The binder, an antibody Fv, covers a largely acidic surface of a MoaD/ThiS family protein from Methanomicrobiaceae, made up of short helical stretches and neighbouring loops.

Target sequence: MVSIEITVFARFKETFGGLRKLEISEDKCRDFSVKDALLKLCSETEGGYEVLFDSDEEILDSVLLMHNKKRISAGDADDIIIQDGDGIVLYPPVSGG

Starting design: VH: QVQLKQSDAELVKPGASVKISCKASGYTFNKNSMHWVKQKPEQGLDWIGYILLKLDIAKYNEKFKDKVTLTADKSSSTASMHLNSLTSEDSAVYFCKRPKKGIEYWGQGTTLTVSS VL: DILMTQSHKFMSTSVGDRVSITCKASQDISNRFAWYQQKPGRSPKVLIYSASTRYTGVPDRFTGSGSGTDFTLTISNVQSEDLTDYFCQQGSWRTRTFGVGTKLELK

This is the structural model for those sequences.
């Protein structure tokens, strides 16, 4: 099993409830990206898709996204394959944007 | 080249069940979701729901949640839509589609005719 | 649900003309909006996504504009192959709704 943690801040806590753990079987995680992890999180969370994704399954550019303490762009999320013990951090869009 | 090939047209009786399949080729089957859409003649399009292919998790438009079951089979690269308790209101063309930014793929459509 | 209203079911035009097809959403959808073209017996094809971005391979005579509730597809220099059906679509992740379509026909 591959386990990752997703830490959620600010108003995203209202949707996701804070820290989330996701577990993926190793045979399914060979090409499991950061984007896939967010898709899985949203599948388990009512209202999640509407706050993180546009209608084309692309992460909203306004979402601040970190992988293992490094800020990444929404466009890079599908290219980063998760590993066991990875951490993801979500911040909502800055007010006024 | 990415292709979505759907199963052949169906003529079925009211009360029956049917499976409409959508086979993907030309890229990794399980990368994104598969969406399903209903179109009746001279009517708009109704979005049915989607399935997250890698995760095998389906979500439904409330209108269809008791009518439709979505499944995926990675080994055959096939997504399927199961419709139950068919009535004449289910007669339509059904499409599978795969959304992707800048590139969207549609199956050719499967005509379902429910006739007594 | 968000209603998508295309006020004209039919529009007449001539080859070479400019025509504009409109669609109104019942509430603000920002740019979560697409235009589709559908020829008889064929699946729909996306022309414009995110309100104004041309899908790959779509000729530049097709232009999408608008945001919020009012959206327009403009076809400049109409070609004979453009005389077909056009649907608007709003696309929230959980639900998507379509307009009933506008058929563009020869005057």
């Amino acid at each position: 099993m591959v386990s990752i943690e997703i830490t959620v801040f600010a108003r995203f806590k209202e949707t996701f409830g804070g820290l989330r753990k996701l577990e993926i079987s190793e045979d399914k995680c060979r090409d499991f990206s950061v984007k896939d992890a967010l898709l899985k999180l949203c599948s388990e969370t009512e209202g999640g898709y509407e706050v993180l994704f546009d209608s084309d399954e692309e992460i909203l550019d306004s979402v601040l996204l970190m992988h293992n303490k490094k800020r990444i762009s929404a466009g890079d999320a599908d290219d980063i394959i998760i590993q066991d013990g990875d951490g993801i951090v979500l911040y909502p869009p800055v007010s006024g944007g | 080249q990415v292709q979505l090939k759907q199963s052949d047209a169906e003529l079925v009786k009211p009360g029956a069940s049917v499976k409409i399949s959508c086979k993907a080729s030309g890229y990794t089957f399980n990368k994104n979701s598969m969406h399903w859409v209903k179109q009746k003649p001279e009517q708009g399009l109704d979005w049915i729901g989607y399935i997250l292919l890698k995760l095998d998790i389906a979500k439904y438009n409330e209108k269809f949640k008791d009518k439709v079951t979505l499944t995926a089979d990675k080994s055959s690269s096939t997504a399927s839509m199961h419709l139950n308790s068919l009535t004449s209101e289910d007669s339509a063309v059904y499409f599978c589609k795969r959304p992707k930014k800048g590139i969207e793929y549609w199956g050719q459509g499967t005509t379902l005719t429910v006739s007594s | 649900d968000i209603l998508m209203t295309q006020s004209h079911k039919f529009m007449s035009t001539s080859v070479g003309d400019r025509v504009s097809i409109t669609c109104k959403a019942s509430q603000d959808i920002s740019n979560r909006f697409a235009w589709y073209q559908q020829k008889p017996g064929r699946s729909p094809k996306v022309l414009i996504y995110s309100a104004s971005t041309r899908y790959t391979g779509v000729p530049d005579r097709f232009t999408g504009s608008g945001s919020g509730t009012d959206f327009t597809l403009t076809i400049s220099n109409v070609q004979s192959e453009d005389l077909t059906d056009y649907f608007c679509q709003q696309g929230s992740w959980r639900t998507r709704t379509f307009g009933v379509g506008t058929k563009l026909e020869l005057k």

Structures and binding outcomes here are model predictions, so experiments might disagree. Each chain is numbered sequentially, without an antibody numbering scheme. Residues marked heavy or light belong to the binder.

Problem: Heavy Lys54→Tyr + light Trp93→Tyr: keep, cut, or indifferent?

Solution: Cut; predicted binding worsens. Heavy Lys54 in CDR-H2 forms a salt bridge with target Asp36, and light Trp93 in CDR-L3 rests against target Leu39, Tyr49 and Glu57. The variant has no reliable pose, so its contacts cannot explain the result.

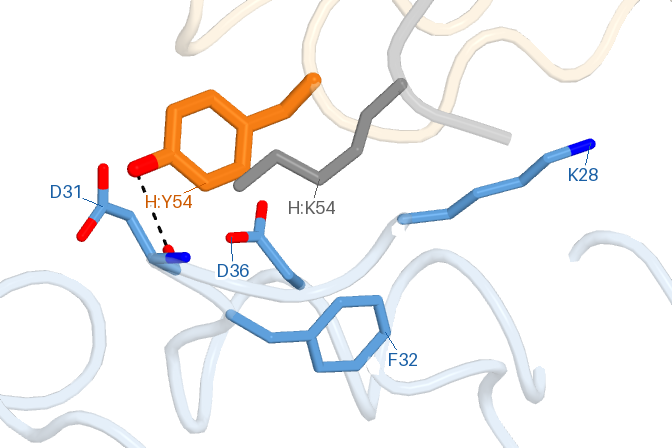
Heavy Lys54→Tyr near target Asp31, Phe32 and Asp36, with the old side chain gray, the new one orange and target residues blue. In every panel, a dashed line is a polar contact in that particular model; some don't hold up in repeat predictions, and the text doesn't count them.

Problem: How does heavy Ser33→Asp + light Gly91→Tyr compare with the best design so far?

Solution: Its predicted affinity falls short. Heavy Ser33 in CDR-H1 hydrogen-bonds to target Glu57, and the light Gly91 backbone to target Ser55. No dependable pose emerges, but aspartate may repel Glu57, or tyrosine may lack room.

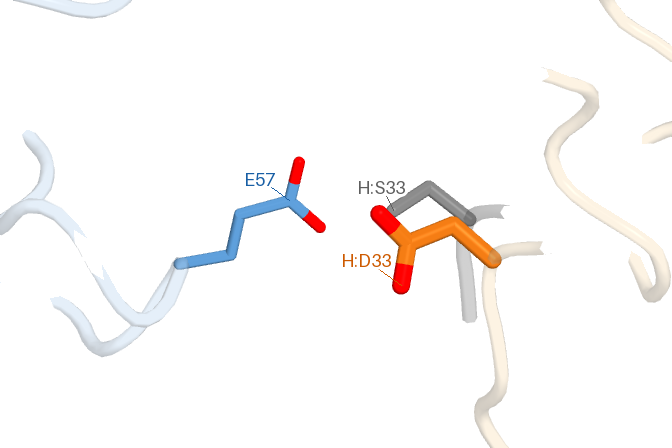
Heavy Ser33→Asp beside target Glu57.

Problem: Is binding preserved with heavy Tyr50→Leu + heavy Lys54→Tyr + light Tyr49→Phe?

Solution: Yes, it is essentially preserved in the prediction. Heavy Leu50 drops the hydrogen bond to target Tyr49. Heavy Tyr54 still bonds to the target Asp31 backbone, while heavy Lys31 takes over the Asp36 salt bridge, perhaps compensating. Light position 49 stays out of contact. These changes are not kept.

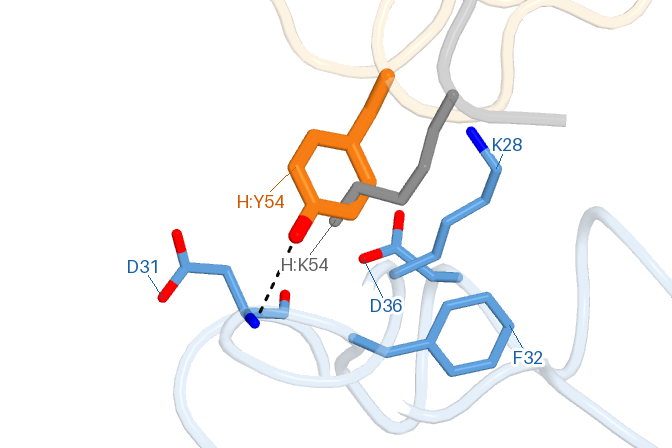
Heavy Lys54→Tyr with target Asp31, Phe32 and Asp36.

Problem: Is heavy Ser33→Thr + light Ser50→Pro worse at binding than the best design so far?

Solution: No, they are predicted to be comparable. Threonine retains a hydroxyl and both hydrogen bonds to target Glu57, adding some packing. Light position 50 makes no lasting contact either way. The starting design stays.

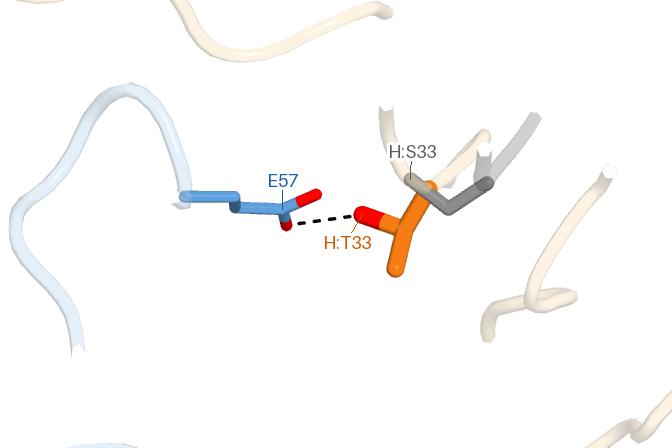
Heavy Ser33→Thr next to target Glu57.

Problem: Does heavy Ser33→Lys + heavy Tyr50→Leu + heavy Ile57→Leu weaken or strengthen association?

Solution: It weakens the modelled association. The original residues touch target Glu57, Tyr49 and Ser43, respectively, and the variant cannot be placed confidently. Lysine complements Glu57 in charge but may be too long here.

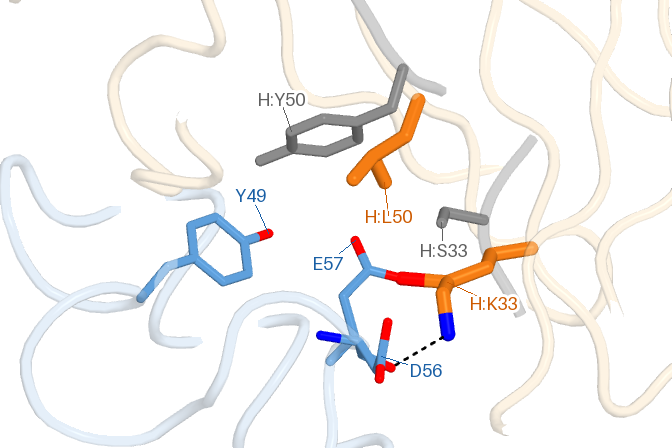
Heavy Ser33→Lys + heavy Tyr50→Leu near target Tyr49, Asp56 and Glu57.

Problem: Heavy Lys31→Phe + heavy Ser33→Asn + light Ser50→Gly + light Gly91→Asp: keep, cut, or indifferent?

Solution: Cut; computed binding worsens. Phenylalanine cannot reproduce heavy Lys31's salt bridge with target Asp78, and light Asp91 brings another acid toward an acidic surface. With the pose uncertain, these are only possible causes.

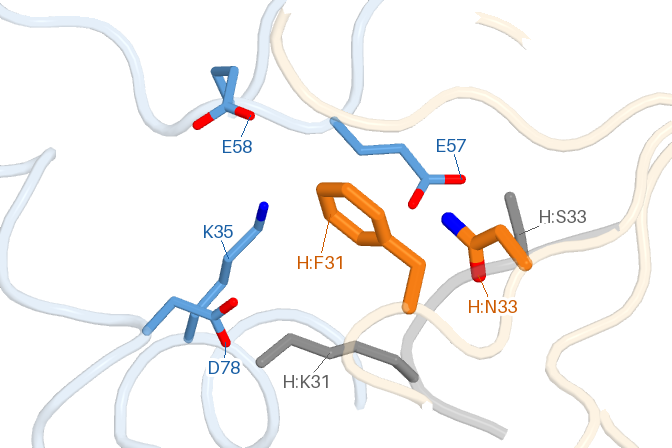
Heavy Lys31→Phe + heavy Ser33→Asn, overlaid on the earlier pose, near target Glu57 and Asp78.

Problem: How does heavy Leu55→Ile + heavy Lys100→Gly + heavy Ile103→Thr + light Arg32→Met compare with the best design so far?

Solution: It outperforms it in predicted affinity and is carried forward. The pose shifts, and heavy Ile55 in CDR-H2 keeps target Phe32 and Lys40 while exchanging Leu39 for Asp36. Heavy position 100 and light position 32 still only graze the target, and heavy 103 stays clear. Light Trp93 gains target Phe53, but light Arg94 loses its salt bridge to target Glu50. No single change can be credited.

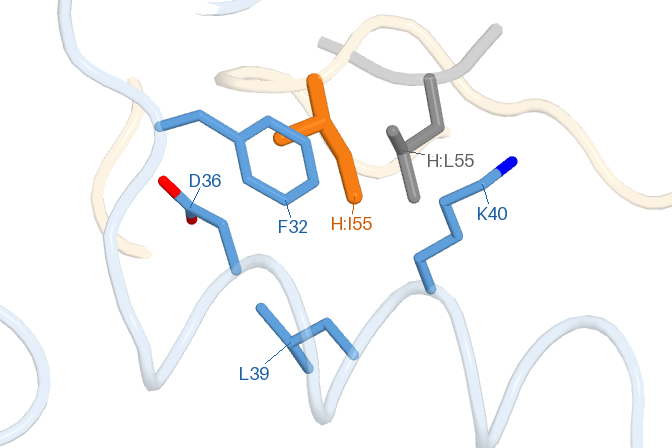
Heavy Leu55→Ile among target Phe32, Asp36, Leu39 and Lys40.

Problem: Is binding preserved with heavy Leu52→Gly + heavy Lys54→His + heavy Ile57→Ser?

Solution: No, predicted binding is greatly reduced, and no trustworthy pose remains. Heavy Leu52 and Ile57 lie against target Leu39 and Lys40, while heavy Lys54 pairs with target Asp36 and Asp78. Removing both packing and charge probably asks too much of CDR-H2.

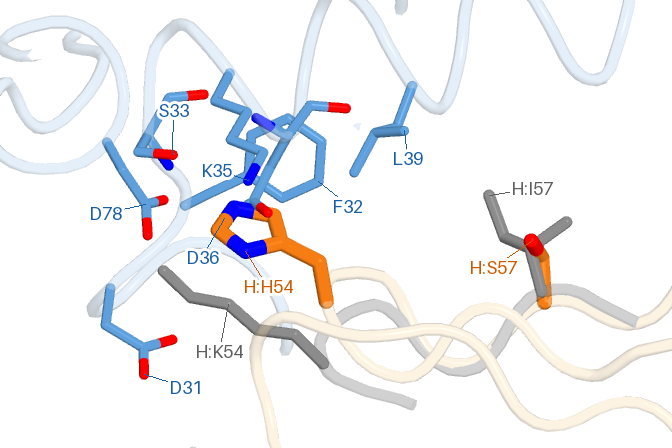
Heavy Lys54→His + heavy Ile57→Ser, overlaid on the earlier pose, near target Asp36, Leu39 and Asp78.

Problem: Is heavy Leu52→His + heavy Ile57→Val worse at binding than the best design so far?

Solution: No, it is predicted to be better, and both changes stay. Histidine maintains contact with target Leu39, and valine sits against target Ser43 instead of Lys40. The heavy Ile55 backbone gains a hydrogen bond to Lys40. Unlike glycine and serine, this pair may retain enough bulk to seat the loop.

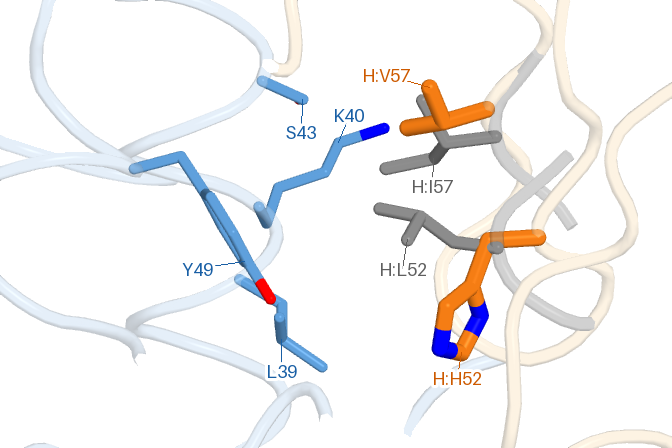
Heavy Ile57→Val + heavy Leu52→His by target Leu39, Lys40 and Ser43.

Problem: Does heavy Lys54→Asn + light Asn31→His + light Trp93→Asn weaken or strengthen association?

Solution: It strengthens the predicted association and becomes the best design so far. Heavy Asn54 keeps the bond to the target Asp31 backbone and replaces the Asp36 salt bridge with a hydrogen bond. Light Asn93 trades aromatic packing for a backbone hydrogen bond to target Glu50, and light His31 brushes target Ser55. The pose moves again, with heavy Asn30 and Lys31 now bonding to Asp31, so the gain may come from the overall fit.

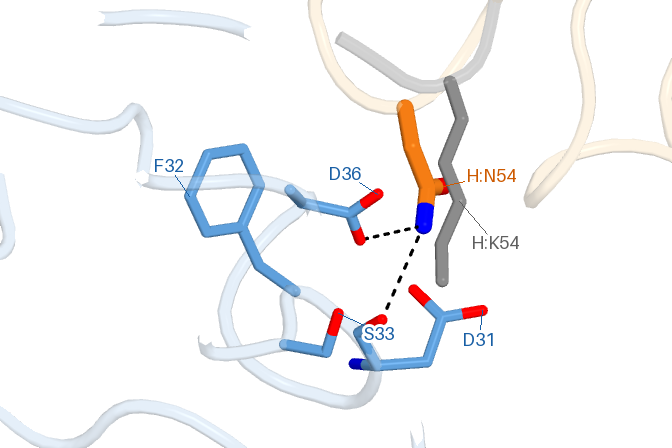
Heavy Lys54→Asn with target Asp31, Phe32 and Asp36.

Problem: Heavy Gly100→Met + light Met32→Ala + light Tyr49→Asn + light Gly91→Asp: keep, cut, or indifferent?

Solution: Cut; predicted binding worsens sharply. In the current pose, heavy Gly100 in CDR-H3 makes backbone hydrogen bonds to target Asp56, and light Met32 in CDR-L1 spans target Tyr49, Glu50, Asp54 and Ser55. Both sets disappear. Light Asn49 swaps packing for hydrogen bonds to target Ser55 and Asp56, apparently too little compensation, and light Asp91 hardly makes contact.

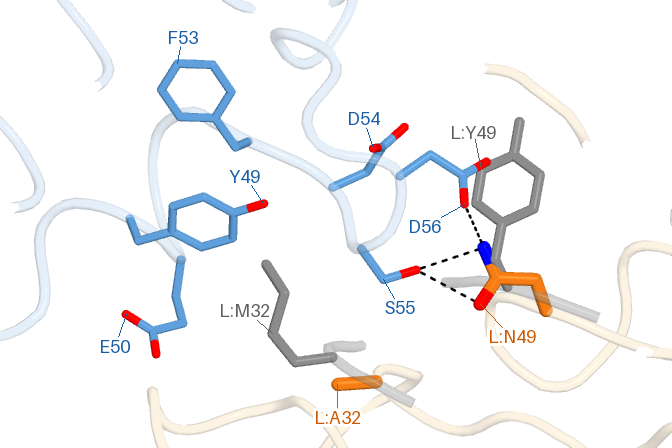
Light Met32→Ala + light Tyr49→Asn near target Tyr49, Glu50, Asp54, Ser55 and Asp56.

Problem: How does heavy Ser33→Phe + light Ser92→Phe compare with the best design so far?

Solution: It falls short in computed affinity. The heavy-chain ring meets target Leu39 and Glu57, and the light-chain ring target Glu50. However, heavy Ser33's hydrogen bond to Glu57 goes, as does a heavy Gly100 bond to target Asp56. Added packing seems a poor substitute for these polar contacts.

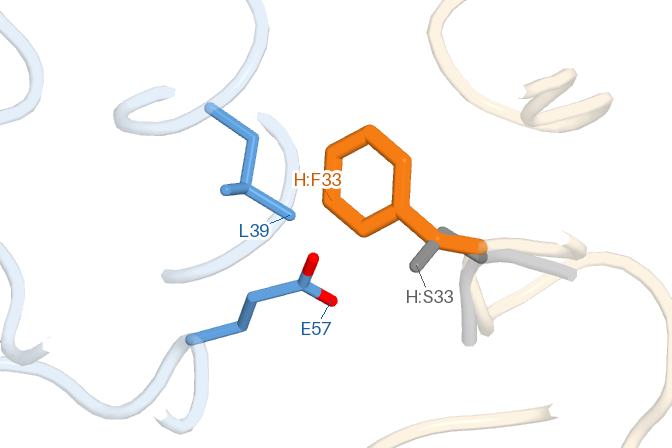
Heavy Ser33→Phe with target Leu39 and Glu57.

Problem: Is binding preserved with heavy Gly102→Ser + light Tyr49→Trp + light Tyr55→Asp + light Gly91→Leu?

Solution: No, the model shows it reduced. Heavy Gly102 and light Tyr55 hydrogen-bond to target Asp56, and light Tyr49 lies against it. None of their replacements holds a contact, which likely outweighs light Leu91's new packing against target Ser55.

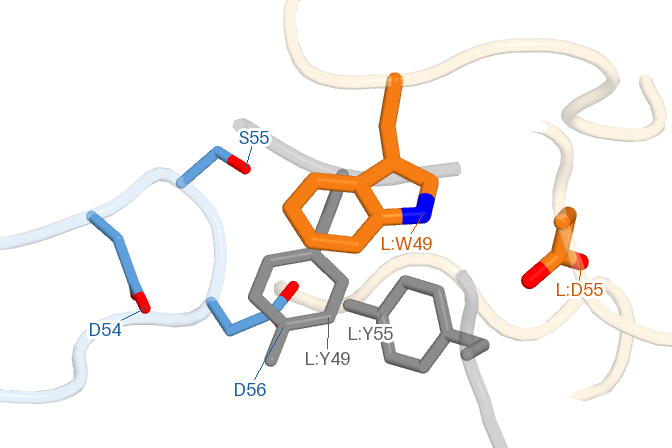
Light Tyr49→Trp + light Tyr55→Asp near target Asp54, Ser55 and Asp56.

Problem: Is heavy Thr28→Asn + light Phe33→Leu + light Thr53→Ser + light Arg96→Trp worse at binding than the best design so far?

Solution: Yes, it is predicted to be worse. Light Arg96 in CDR-L3 forms a salt bridge with target Glu57, whereas tryptophan finds no stable partner. The other positions scarcely reach the target, making the lost charge a plausible, though unisolated, cause.

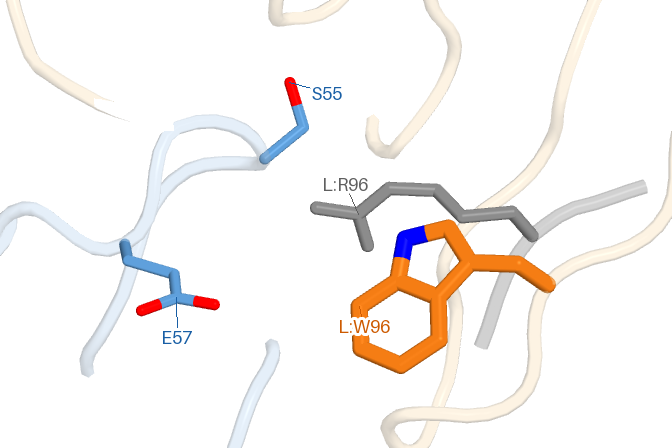
Light Arg96→Trp near target Ser55 and Glu57.

Problem: Does heavy Asn54→Arg + heavy Asp56→Glu + light Ser50→Asp weaken or strengthen association?

Solution: It weakens the predicted association. Heavy Arg54 gains salt bridges with target Asp36 and Asp78, and heavy Glu56 retains the one with target Lys28. But heavy Lys31 loses its bonds to the target backbone, and light Asp50 gives up a hydrogen bond to target Ser55 while approaching acidic Asp54. These costs may exceed the gains.

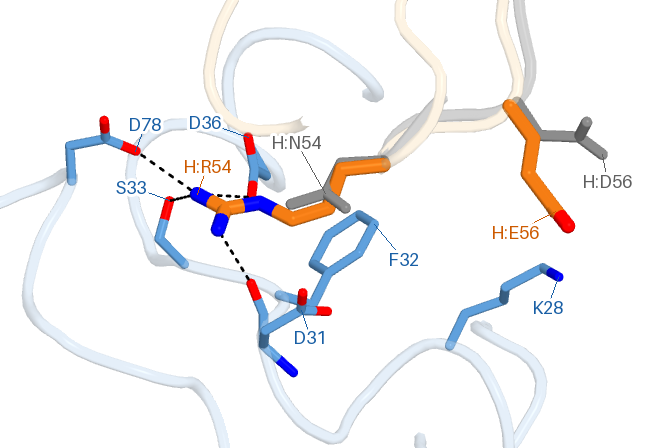
Heavy Asn54→Arg + heavy Asp56→Glu with target Lys28, Asp31, Asp36 and Asp78.

Problem: Heavy Asn30→Ala + heavy Asn32→Arg + heavy Pro99→Phe: keep, cut, or indifferent?

Solution: Cut; expected binding worsens. Alanine loses the hydrogen bond to target Asp31. Arginine pairs with target Glu58 but sits near positively charged Lys35. Phenylalanine extends packing from target Glu57 to Asp56, yet heavy Gly100's bonds to Asp56 vanish, perhaps because CDR-H3 is displaced.

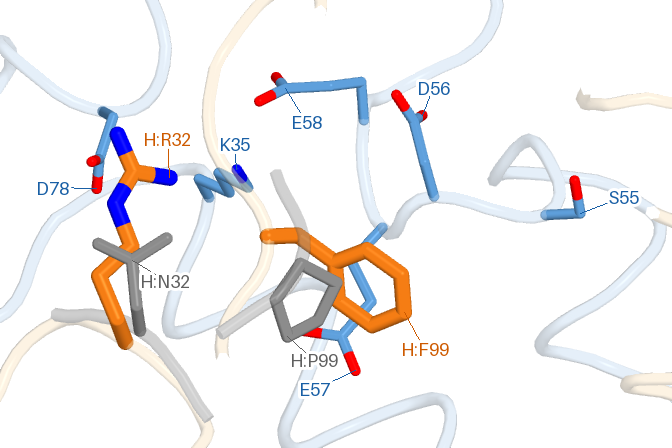
Heavy Pro99→Phe + heavy Asn32→Arg near target Lys35, Asp56, Glu57 and Glu58.

The best design overall is the variant that adds heavy Lys54→Asn + light Asn31→His + light Trp93→Asn to the two earlier accepted sets. It has a confidently modelled interface and is predicted to bind far better than the start.

Final design: VH: QVQLKQSDAELVKPGASVKISCKASGYTFNKNSMHWVKQKPEQGLDWIGYIHLNIDVAKYNEKFKDKVTLTADKSSSTASMHLNSLTSEDSAVYFCKRPGKGTEYWGQGTTLTVSS VL: DILMTQSHKFMSTSVGDRVSITCKASQDISHMFAWYQQKPGRSPKVLIYSASTRYTGVPDRFTGSGSGTDFTLTISNVQSEDLTDYFCQQGSNRTRTFGVGTKLELK

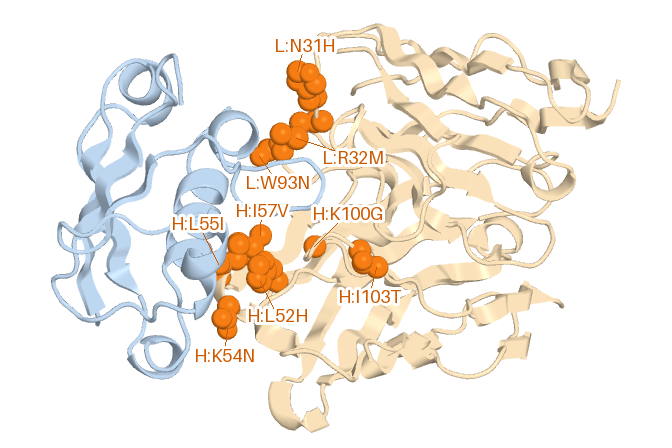
The final complex, with the target pale blue, the binder pale orange and side chains that differ from the start as orange spheres.

The predictions favor a close polar fit around the target's acidic loop. Target Asp56 takes hydrogen bonds from the backbones of heavy Gly100 and Gly102 and from light Tyr55. Target Glu57 takes a small hydroxyl at heavy 33, heavy His35, and the positive charges of light Arg94 and Arg96. Alongside, light Met32 and Tyr49 supply packing, and light Ser50 bonds to target Ser55.

Across the rest of the site, they favor branched, hydrophobic heavy Ile55 against target Phe32, Leu39 and Lys40, amides at heavy 30 and 54 for target Asp31 and Asp36, lysine at heavy 31 for target Asp78, and an acid at heavy 56 for target Lys28.

They disfavor variants with bulky or charged residues at heavy 33, replacements for light Gly91, a stripped-down CDR-H2, or new packing and salt bridges that cost existing hydrogen bonds. Because every variant combines changes, these preferences are firmer for the combinations than for any single position.